Fitting a Minibinder to a Hydrophobic Patch on a Sterol Transporter

How can a small helical protein cover a patch of leucines, isoleucines and prolines while also accommodating the acidic side chains and backbone groups around it? Nonpolar surfaces favor burial, but polar groups that lose their water need new partners. This site on Niemann-Pick type C2 sterol transporter 3, from Nematostella vectensis, poses that problem for a 76-residue minibinder. Every structure and binding effect described here is a computational prediction, not a measurement.

Target sequence: MLVPSSTKTIKYRDCGSQEGEIVGMDISPCDSEPCVLKRGTSVDGSLTFIPHEDLKRAKLSAHAIIDKLPLPLPIPSDACQGYGLSCPVDSGVKSMFKIHQAIESEFPVGNLTLKAAVTDSDTSQVVFCFEVDLEIA

Starting binder: GEEEEEANRMLRALYVFLRMFFRALRERENEDEEDFDDYYRIQLAFIISVIREFIRRHPEKAGEVLRVFIEAFLNA

The two are predicted to dock like this:
Amino acid sequence: MLVPSSTKTIKYRDCGSQEGEIVGMDISPCDSEPCVLKRGTSVDGSLTFIPHEDLKRAKLSAHAIIDKLPLPLPIPSDACQGYGLSCPVDSGVKSMFKIHQAIESEFPVGNLTLKAAVTDSDTSQVVFCFEVDLEIA
Amino acid sequence: GEEEEEANRMLRALYVFLRMFFRALRERENEDEEDFDDYYRIQLAFIISVIREFIRRHPEKAGEVLRVFIEAFLNA
Repeated sequence: MLVPSSTKTIKYRDCGSQEGEIVGMDISPCDSEPCVLKRGTSVDGSLTFIPHEDLKRAKLSAHAIIDKLPLPLPIPSDACQGYGLSCPVDSGVKSMFKIHQAIESEFPVGNLTLKAAVTDSDTSQVVFCFEVDLEIA
Repeated sequence: GEEEEEANRMLRALYVFLRMFFRALRERENEDEEDFDDYYRIQLAFIISVIREFIRRHPEKAGEVLRVFIEAFLNA
């Protein structure tokens, strides 16, 4: 029996995680690296991490880097709402950050790098930061 | 060539991102969150810096950036 979708644990680059550590990252659907994200479809991403301090309030920022220009994604910035976290998150507790994202039909095909970070609003320290290479098709 | 294709790809990306930005702004008109206004000011400043860098790289495309900006606003 064929499974219609697949989840892939993917490679990423840490870009300055301070107040936490990334354990792993999964993207679905994804059959290759870079993952090929089809325009007009949706993708689910999850990041497993361990915070090093109690995380009560946090901000998310994300950029699509195309030809070395970082285009900011205007997504909700409250990392504690809508991304699967139950804030406050206790220090040392393995936690999962989740996103569901539609890929715009008019988005240009080709390679990009997604850079995203969650920052603790109380300490101003980066909880986690990653870069992932992706392809839009 | 390759330089022209990269410029056109970036213009298309700018269109999509600006349209997303303008849609997000319209959705926020119904929310009273002060720190959220600062977030969008920072986002806009960052978008403007990307536009400046693009025009520095492709000065002949400046008119197209303006067109993209207007179209993204109107189609948001």

The binder meets the target with helices 1 and 2. Each candidate is made from the parent sequence, the best design so far, and its substitutions carry forward only if it ranks better.

Problem: What happens with R9→S in helix 1 and V50→F in helix 2?

Solution: The candidate ranks worse. In the parent sequence, R9 lies against target P108 and G110 and hydrogen-bonds to the backbone of V109 and N111, while binder V50 touches target L69, P70 and L71. Serine may be too short or phenylalanine too bulky, but the candidate cannot be placed reliably enough to tell.

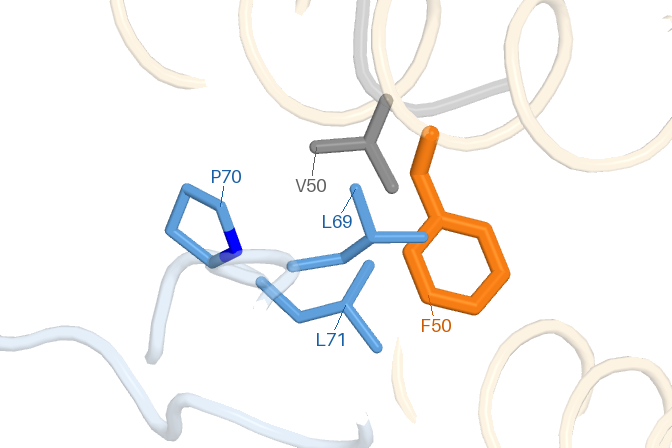
V50→F is shown near target L69, P70 and L71, with the old side chain gray, the new one orange and target residues blue. Dashes in these pictures mark polar contacts in a single prediction; some don't hold up in repeat predictions, and the text doesn't count them.

Problem: How do E6→N and A13→L, both in helix 1, affect the design?

Solution: It is predicted to bind more tightly and becomes the parent sequence. E6 places a negative charge near target D67, whereas neutral N6 rests against I66 and D67. Binder A13 reaches only target P108, while leucine also reaches I66, L71 and F107. Less repulsion and fuller hydrophobic packing are both plausible contributors.

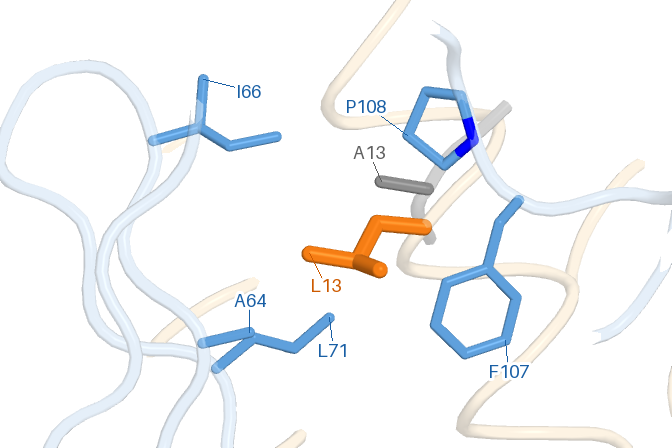
A13→L is shown among target A64, I66, L71, F107 and P108.

Problem: What follows from R19→Y in helix 1 with Y39→Q and F54→Y in helix 2?

Solution: A large predicted loss follows, with no dependable bound arrangement. Tyrosine cannot replace the salt bridges from R19 to target E104 and E106, which may be costly. The parent's Y39 touches target S77 and its F54 touches target L69, so those substitutions could also matter.

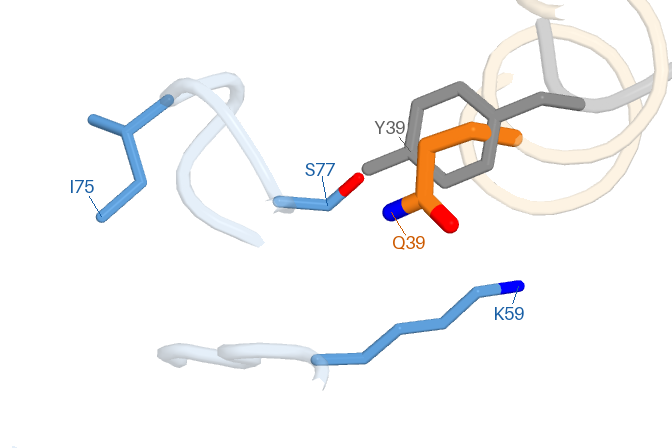
Y39→Q is overlaid on the parent's pose beside target K59, I75 and S77.

Problem: How does the binder respond to L13→F and E53→G?

Solution: The modelled interaction gets much weaker. F13 keeps target I66, F107 and P108 but loses L71, and nearby binder R9 loses its packing, suggesting that the ring fits awkwardly. In helix 2, glycine gives up the contact of E53 with target L69 and may loosen the helix. A new salt bridge from binder R23 to target E104 does not compensate.

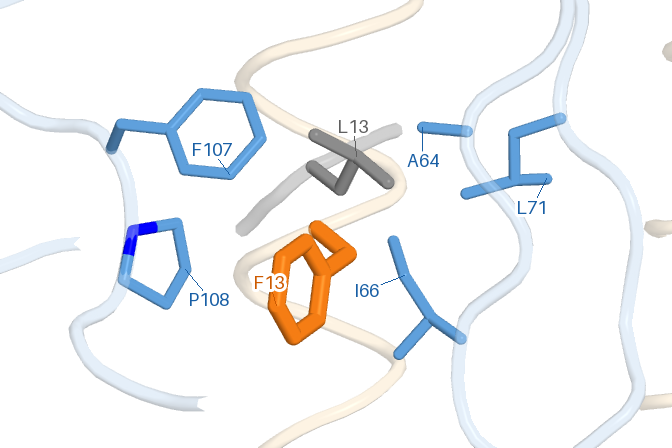
L13→F appears with target I66, L71, F107 and P108.

Problem: What is the effect of R12→G in helix 1 and I47→S in helix 2?

Solution: This candidate ranks far worse. Glycine removes a positive charge near target R39 but only grazes P108, where the arginine rests. Small, polar S47 loses the contact that isoleucine makes with target P72, and binder L14, F46 and F54 also lose contacts. Uncovering the proline ring is a plausible cost.

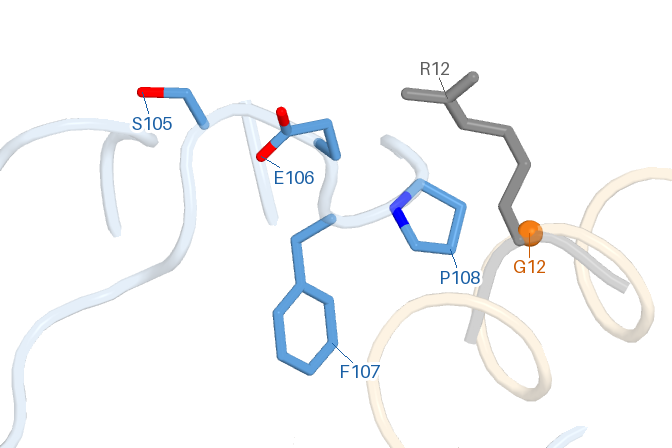
R12→G is drawn beside target S105, E106, F107 and P108.

Problem: Where do R23→F and I47→V leave the design?

Solution: It is predicted to bind much more weakly. R23 only brushes target E104, and phenylalanine finds no steady partner. V47 still touches target P72, yet binder L13 loses target I66 and binder F17 loses A64 and L71. The contacts at the substituted positions do little to explain so large a drop.

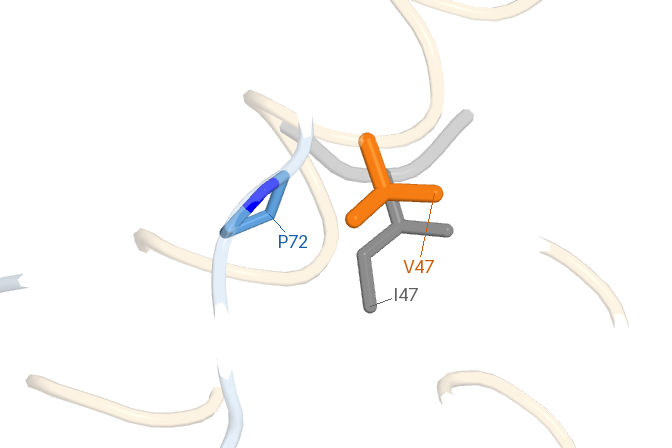
I47→V is shown next to target P72.

Problem: What do F17→Y and R19→A do in helix 1?

Solution: They bring a large predicted loss, and the binder's placement becomes uncertain. F17 sits among target A64, L71, P72, L73, P74 and F107, where an added hydroxyl could be buried without a partner. Alanine at 19 cannot form salt bridges with target E104 and E106. Either could account for the result.

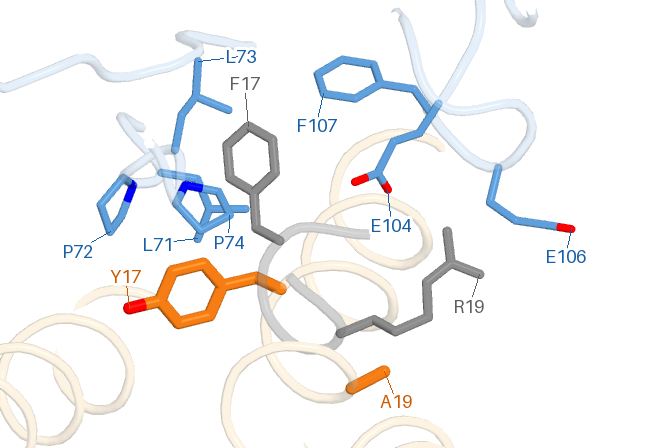
F17→Y and R19→A appear with target L71 through P74, E104, E106 and F107.

Problem: How do R12→E, L14→W and V16→T fare together in helix 1?

Solution: The ranking is about the same, so the parent sequence stays. Position 12 loses target P108, position 14 moves from target L71 to L69, and position 16 trades target E104, E106 and F107 for P108. The binder shifts, and its R9 gains a salt bridge with target D67. New contacts appear to offset the lost ones.

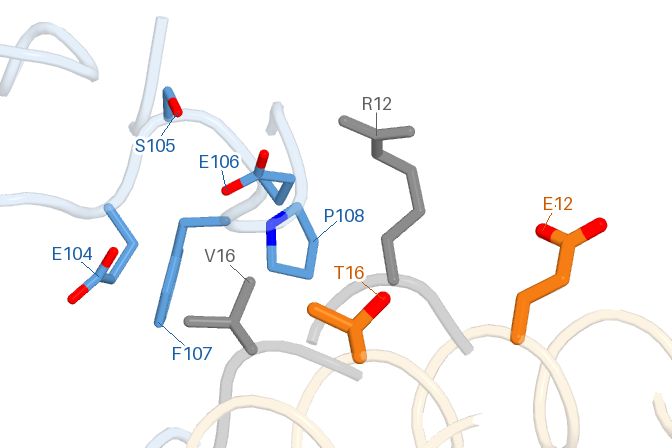
V16→T and R12→E are shown along target E104 through P108.

Problem: What comes of Y15→F in helix 1 and Q43→R in helix 2?

Solution: The design ranks far worse and has no trustworthy pose. In the parent sequence, Y15 lies against target E106, and Q43 skims target P72 and L73. A longer, charged side chain may suit that nonpolar stretch poorly, although the missing tyrosine hydroxyl could also contribute.

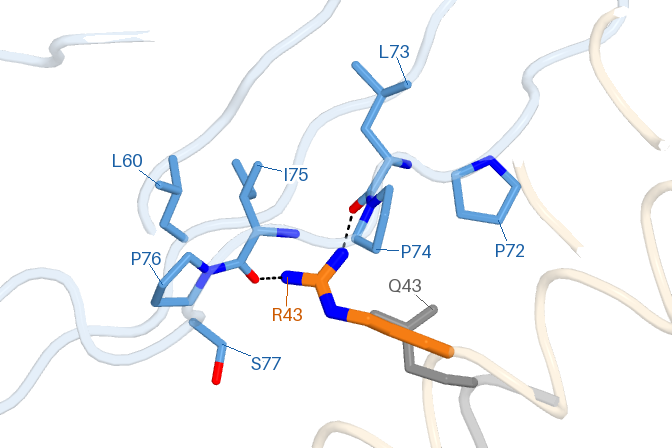
Q43→R is drawn with target L60 and P72 through S77.

Problem: What if helix 2 carries I47→A and E53→D?

Solution: Predicted binding is much weaker. I47 covers target P72 and E53 lies against target L69, and both replacements offer less hydrocarbon for these nonpolar neighbors. They may fall short of their partners, but the new complex is too uncertain to confirm this.

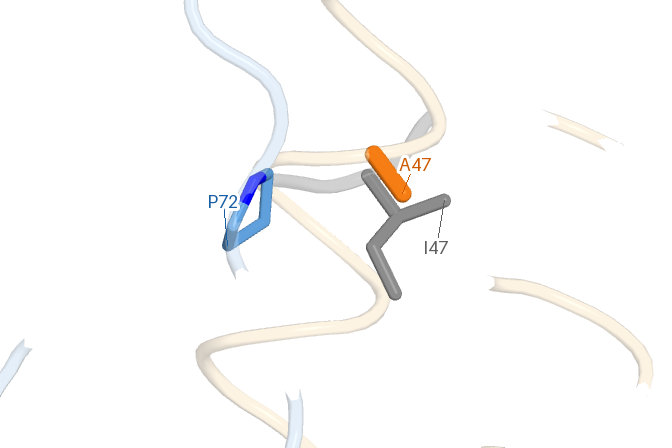
I47→A appears beside target P72.

Problem: How does the pairing of R9→A and Y39→D turn out?

Solution: The modelled interaction gets weaker. A9 retains target P108 but gives up I66, G110 and the backbone hydrogen bonds to V109 and N111. Where Y39 rests on target S77, aspartate hydrogen-bonds to it and forms a salt bridge with target K59. These polar gains, which carry a cost in displaced water, seem insufficient to offset the losses.

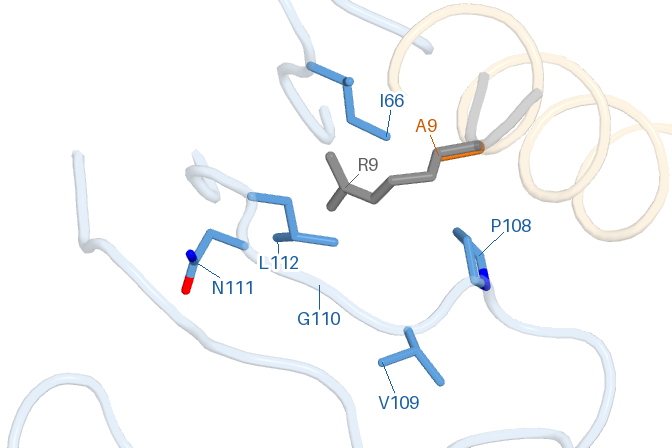
R9→A is shown with target I66 and P108 through L112.

Problem: What do F21→L and A24→M, late in helix 1, produce?

Solution: They produce a large predicted gain, and both enter the parent sequence. L21 keeps the contact that phenylalanine makes with target P74. A24 has no steady partner, but the longer, flexible methionine also reaches P74. Fuller burial of this proline is a reasonable explanation, though neither substitution is tested alone.

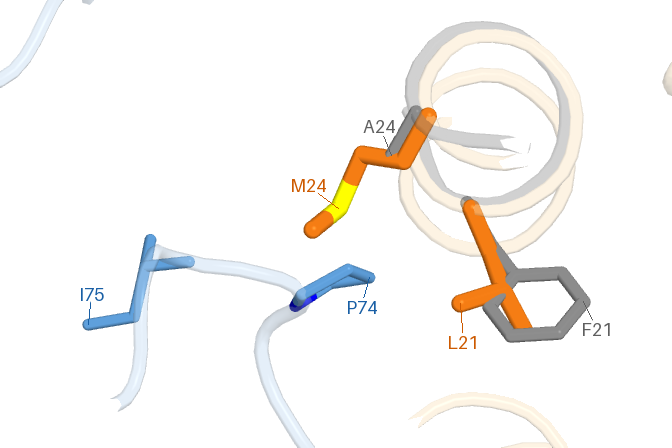
A24→M and F21→L are drawn near target P74 and I75.

Problem: How does this parent sequence take L14→A and Q43→R?

Solution: The candidate is predicted to bind far more weakly. L14 sits against target L71, which alanine hardly reaches. Like glutamine, R43 skims target P72 and L73, and it extends toward L60, P74, I75 and S77 without settling on any. Both candidates containing Q43→R fare badly, which casts suspicion on arginine here without isolating it.

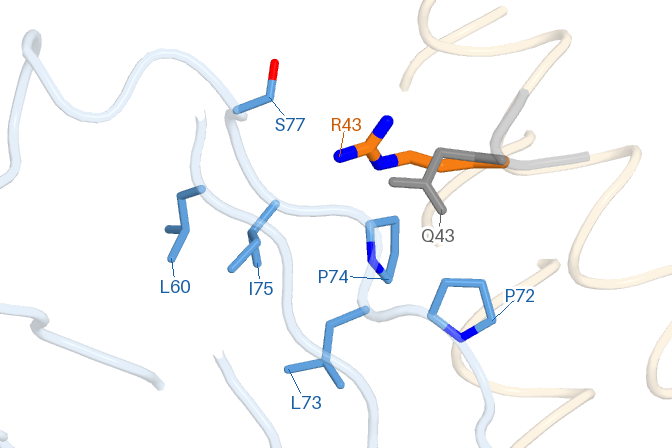
Q43→R appears among target L60, P72, L73, P74, I75 and S77.

Problem: What changes with Y15→R in helix 1 and F46→E in helix 2?

Solution: Predicted binding is essentially unchanged, and the pair is not kept. R15 loses the tyrosine's contact with target E106, and binder R19 loses its salt bridge to E104. F46 lies against target H63 and P72; glutamate keeps P72 and hydrogen-bonds to the histidine. The effects may be small or may cancel.

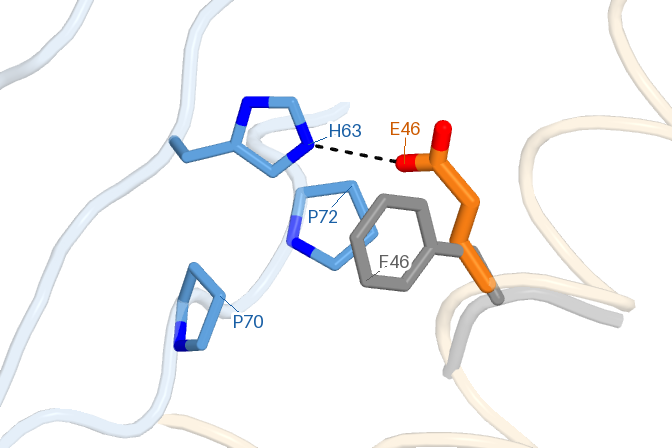
F46→E is shown with target H63, P70 and P72.

Problem: And if F46→E comes with R9→M and R12→G instead?

Solution: The modelled interaction gets stronger, and all three join the parent sequence. M9 gives up the arginine's backbone hydrogen bonds but keeps target I66, P108 and G110 and adds L112. G12 sacrifices a hydrogen bond to the target E106 backbone and most contact with P108, while removing a like charge near target R39. E46 again hydrogen-bonds to target H63. Nonpolar packing and reduced repulsion may together outweigh the lost bonds.

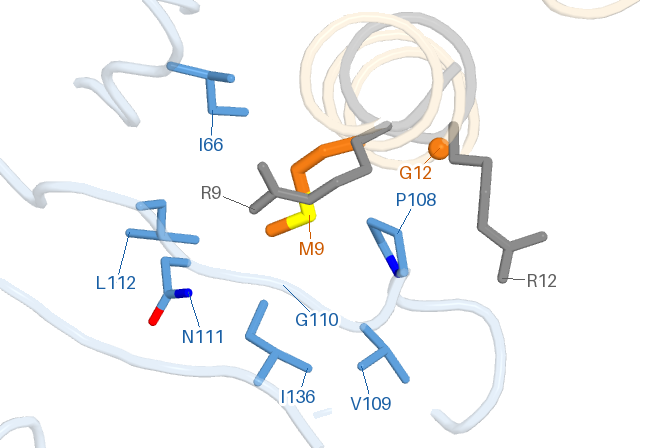
R9→M and R12→G appear with target I66, P108 through L112, and I136.

Problem: What is the result of M9→I and Y39→N?

Solution: The candidate ranks about level, leaving the parent sequence in place. I9 holds target I66 and G110 but not P108 or L112. N39 keeps target S77 without the tyrosine's hydrogen bond to the I75 backbone. Binder F17 regains target F107, perhaps making up the difference.

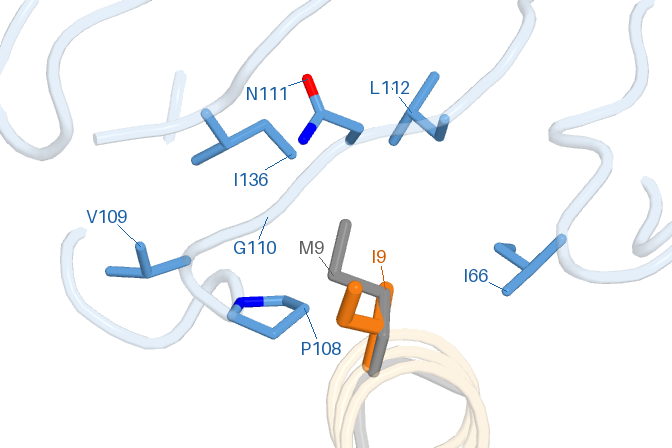
M9→I is drawn near target I66, P108, G110 and L112.

Problem: How do L21→I, I47→E and R57→F compare with the parent sequence?

Solution: They give a predicted loss. I21 still touches target P74, but E47 loses P72 and puts a charge against L71. In helix 2, F57 has no steady partner, whereas R57 touches target L69 and engages D67 through a salt bridge and a backbone hydrogen bond. The helix 2 substitutions therefore seem the likelier causes.

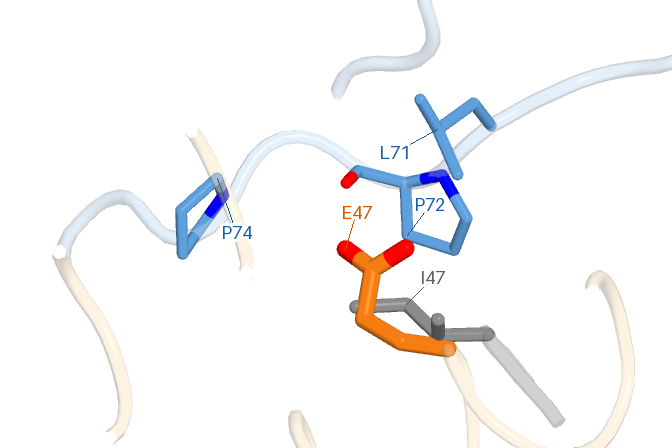
I47→E is shown beside target L71, P72 and P74.

The best design overall carries E6→N, R9→M, R12→G, A13→L, F21→L, A24→M and F46→E. It ranks far better than the start, and its interface is predicted with confidence.

Final binder: GEEEENANMMLGLLYVFLRMLFRMLRERENEDEEDFDDYYRIQLAEIISVIREFIRRHPEKAGEVLRVFIEAFLNA

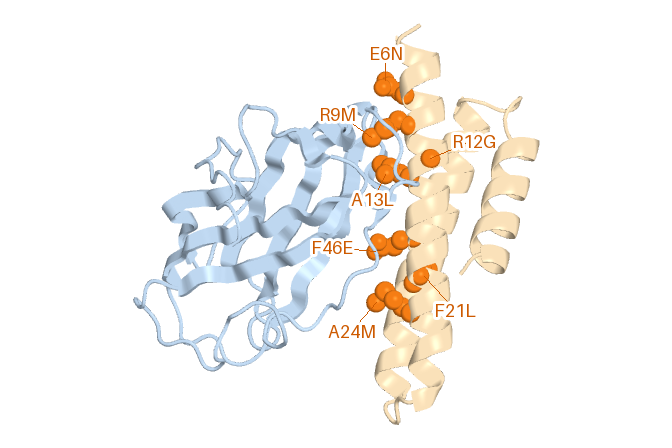
The final complex shows the target in pale blue and the binder in pale orange, with side chains that differ from the start as orange spheres.

What does this target want from a binder? The predictions favor a closely fitted hydrophobic center. In helix 1, that means methionine or isoleucine at 9 and leucine at 13 beside target I66, phenylalanine at 17 against target L71 through P74, and L21 and M24 over target P74. In helix 2, they favor isoleucine at 47 against target L71 and P72, since every candidate replacing it ranks lower.

Around that center, they favor matched polar groups: arginine at 19 for target E104 and E106, arginine at 57 and a neutral residue at 6 for target D67, and room for glutamate at 46 beside target H63. Because the substitutions come in groups, each preference is an inference. On that footing, the predictions argue against shrinking or charging position 47, very small residues at 9, an aromatic ring at 13, a hydroxyl at 17, arginine at 43, and removing the arginines that pair with the target's acidic rim.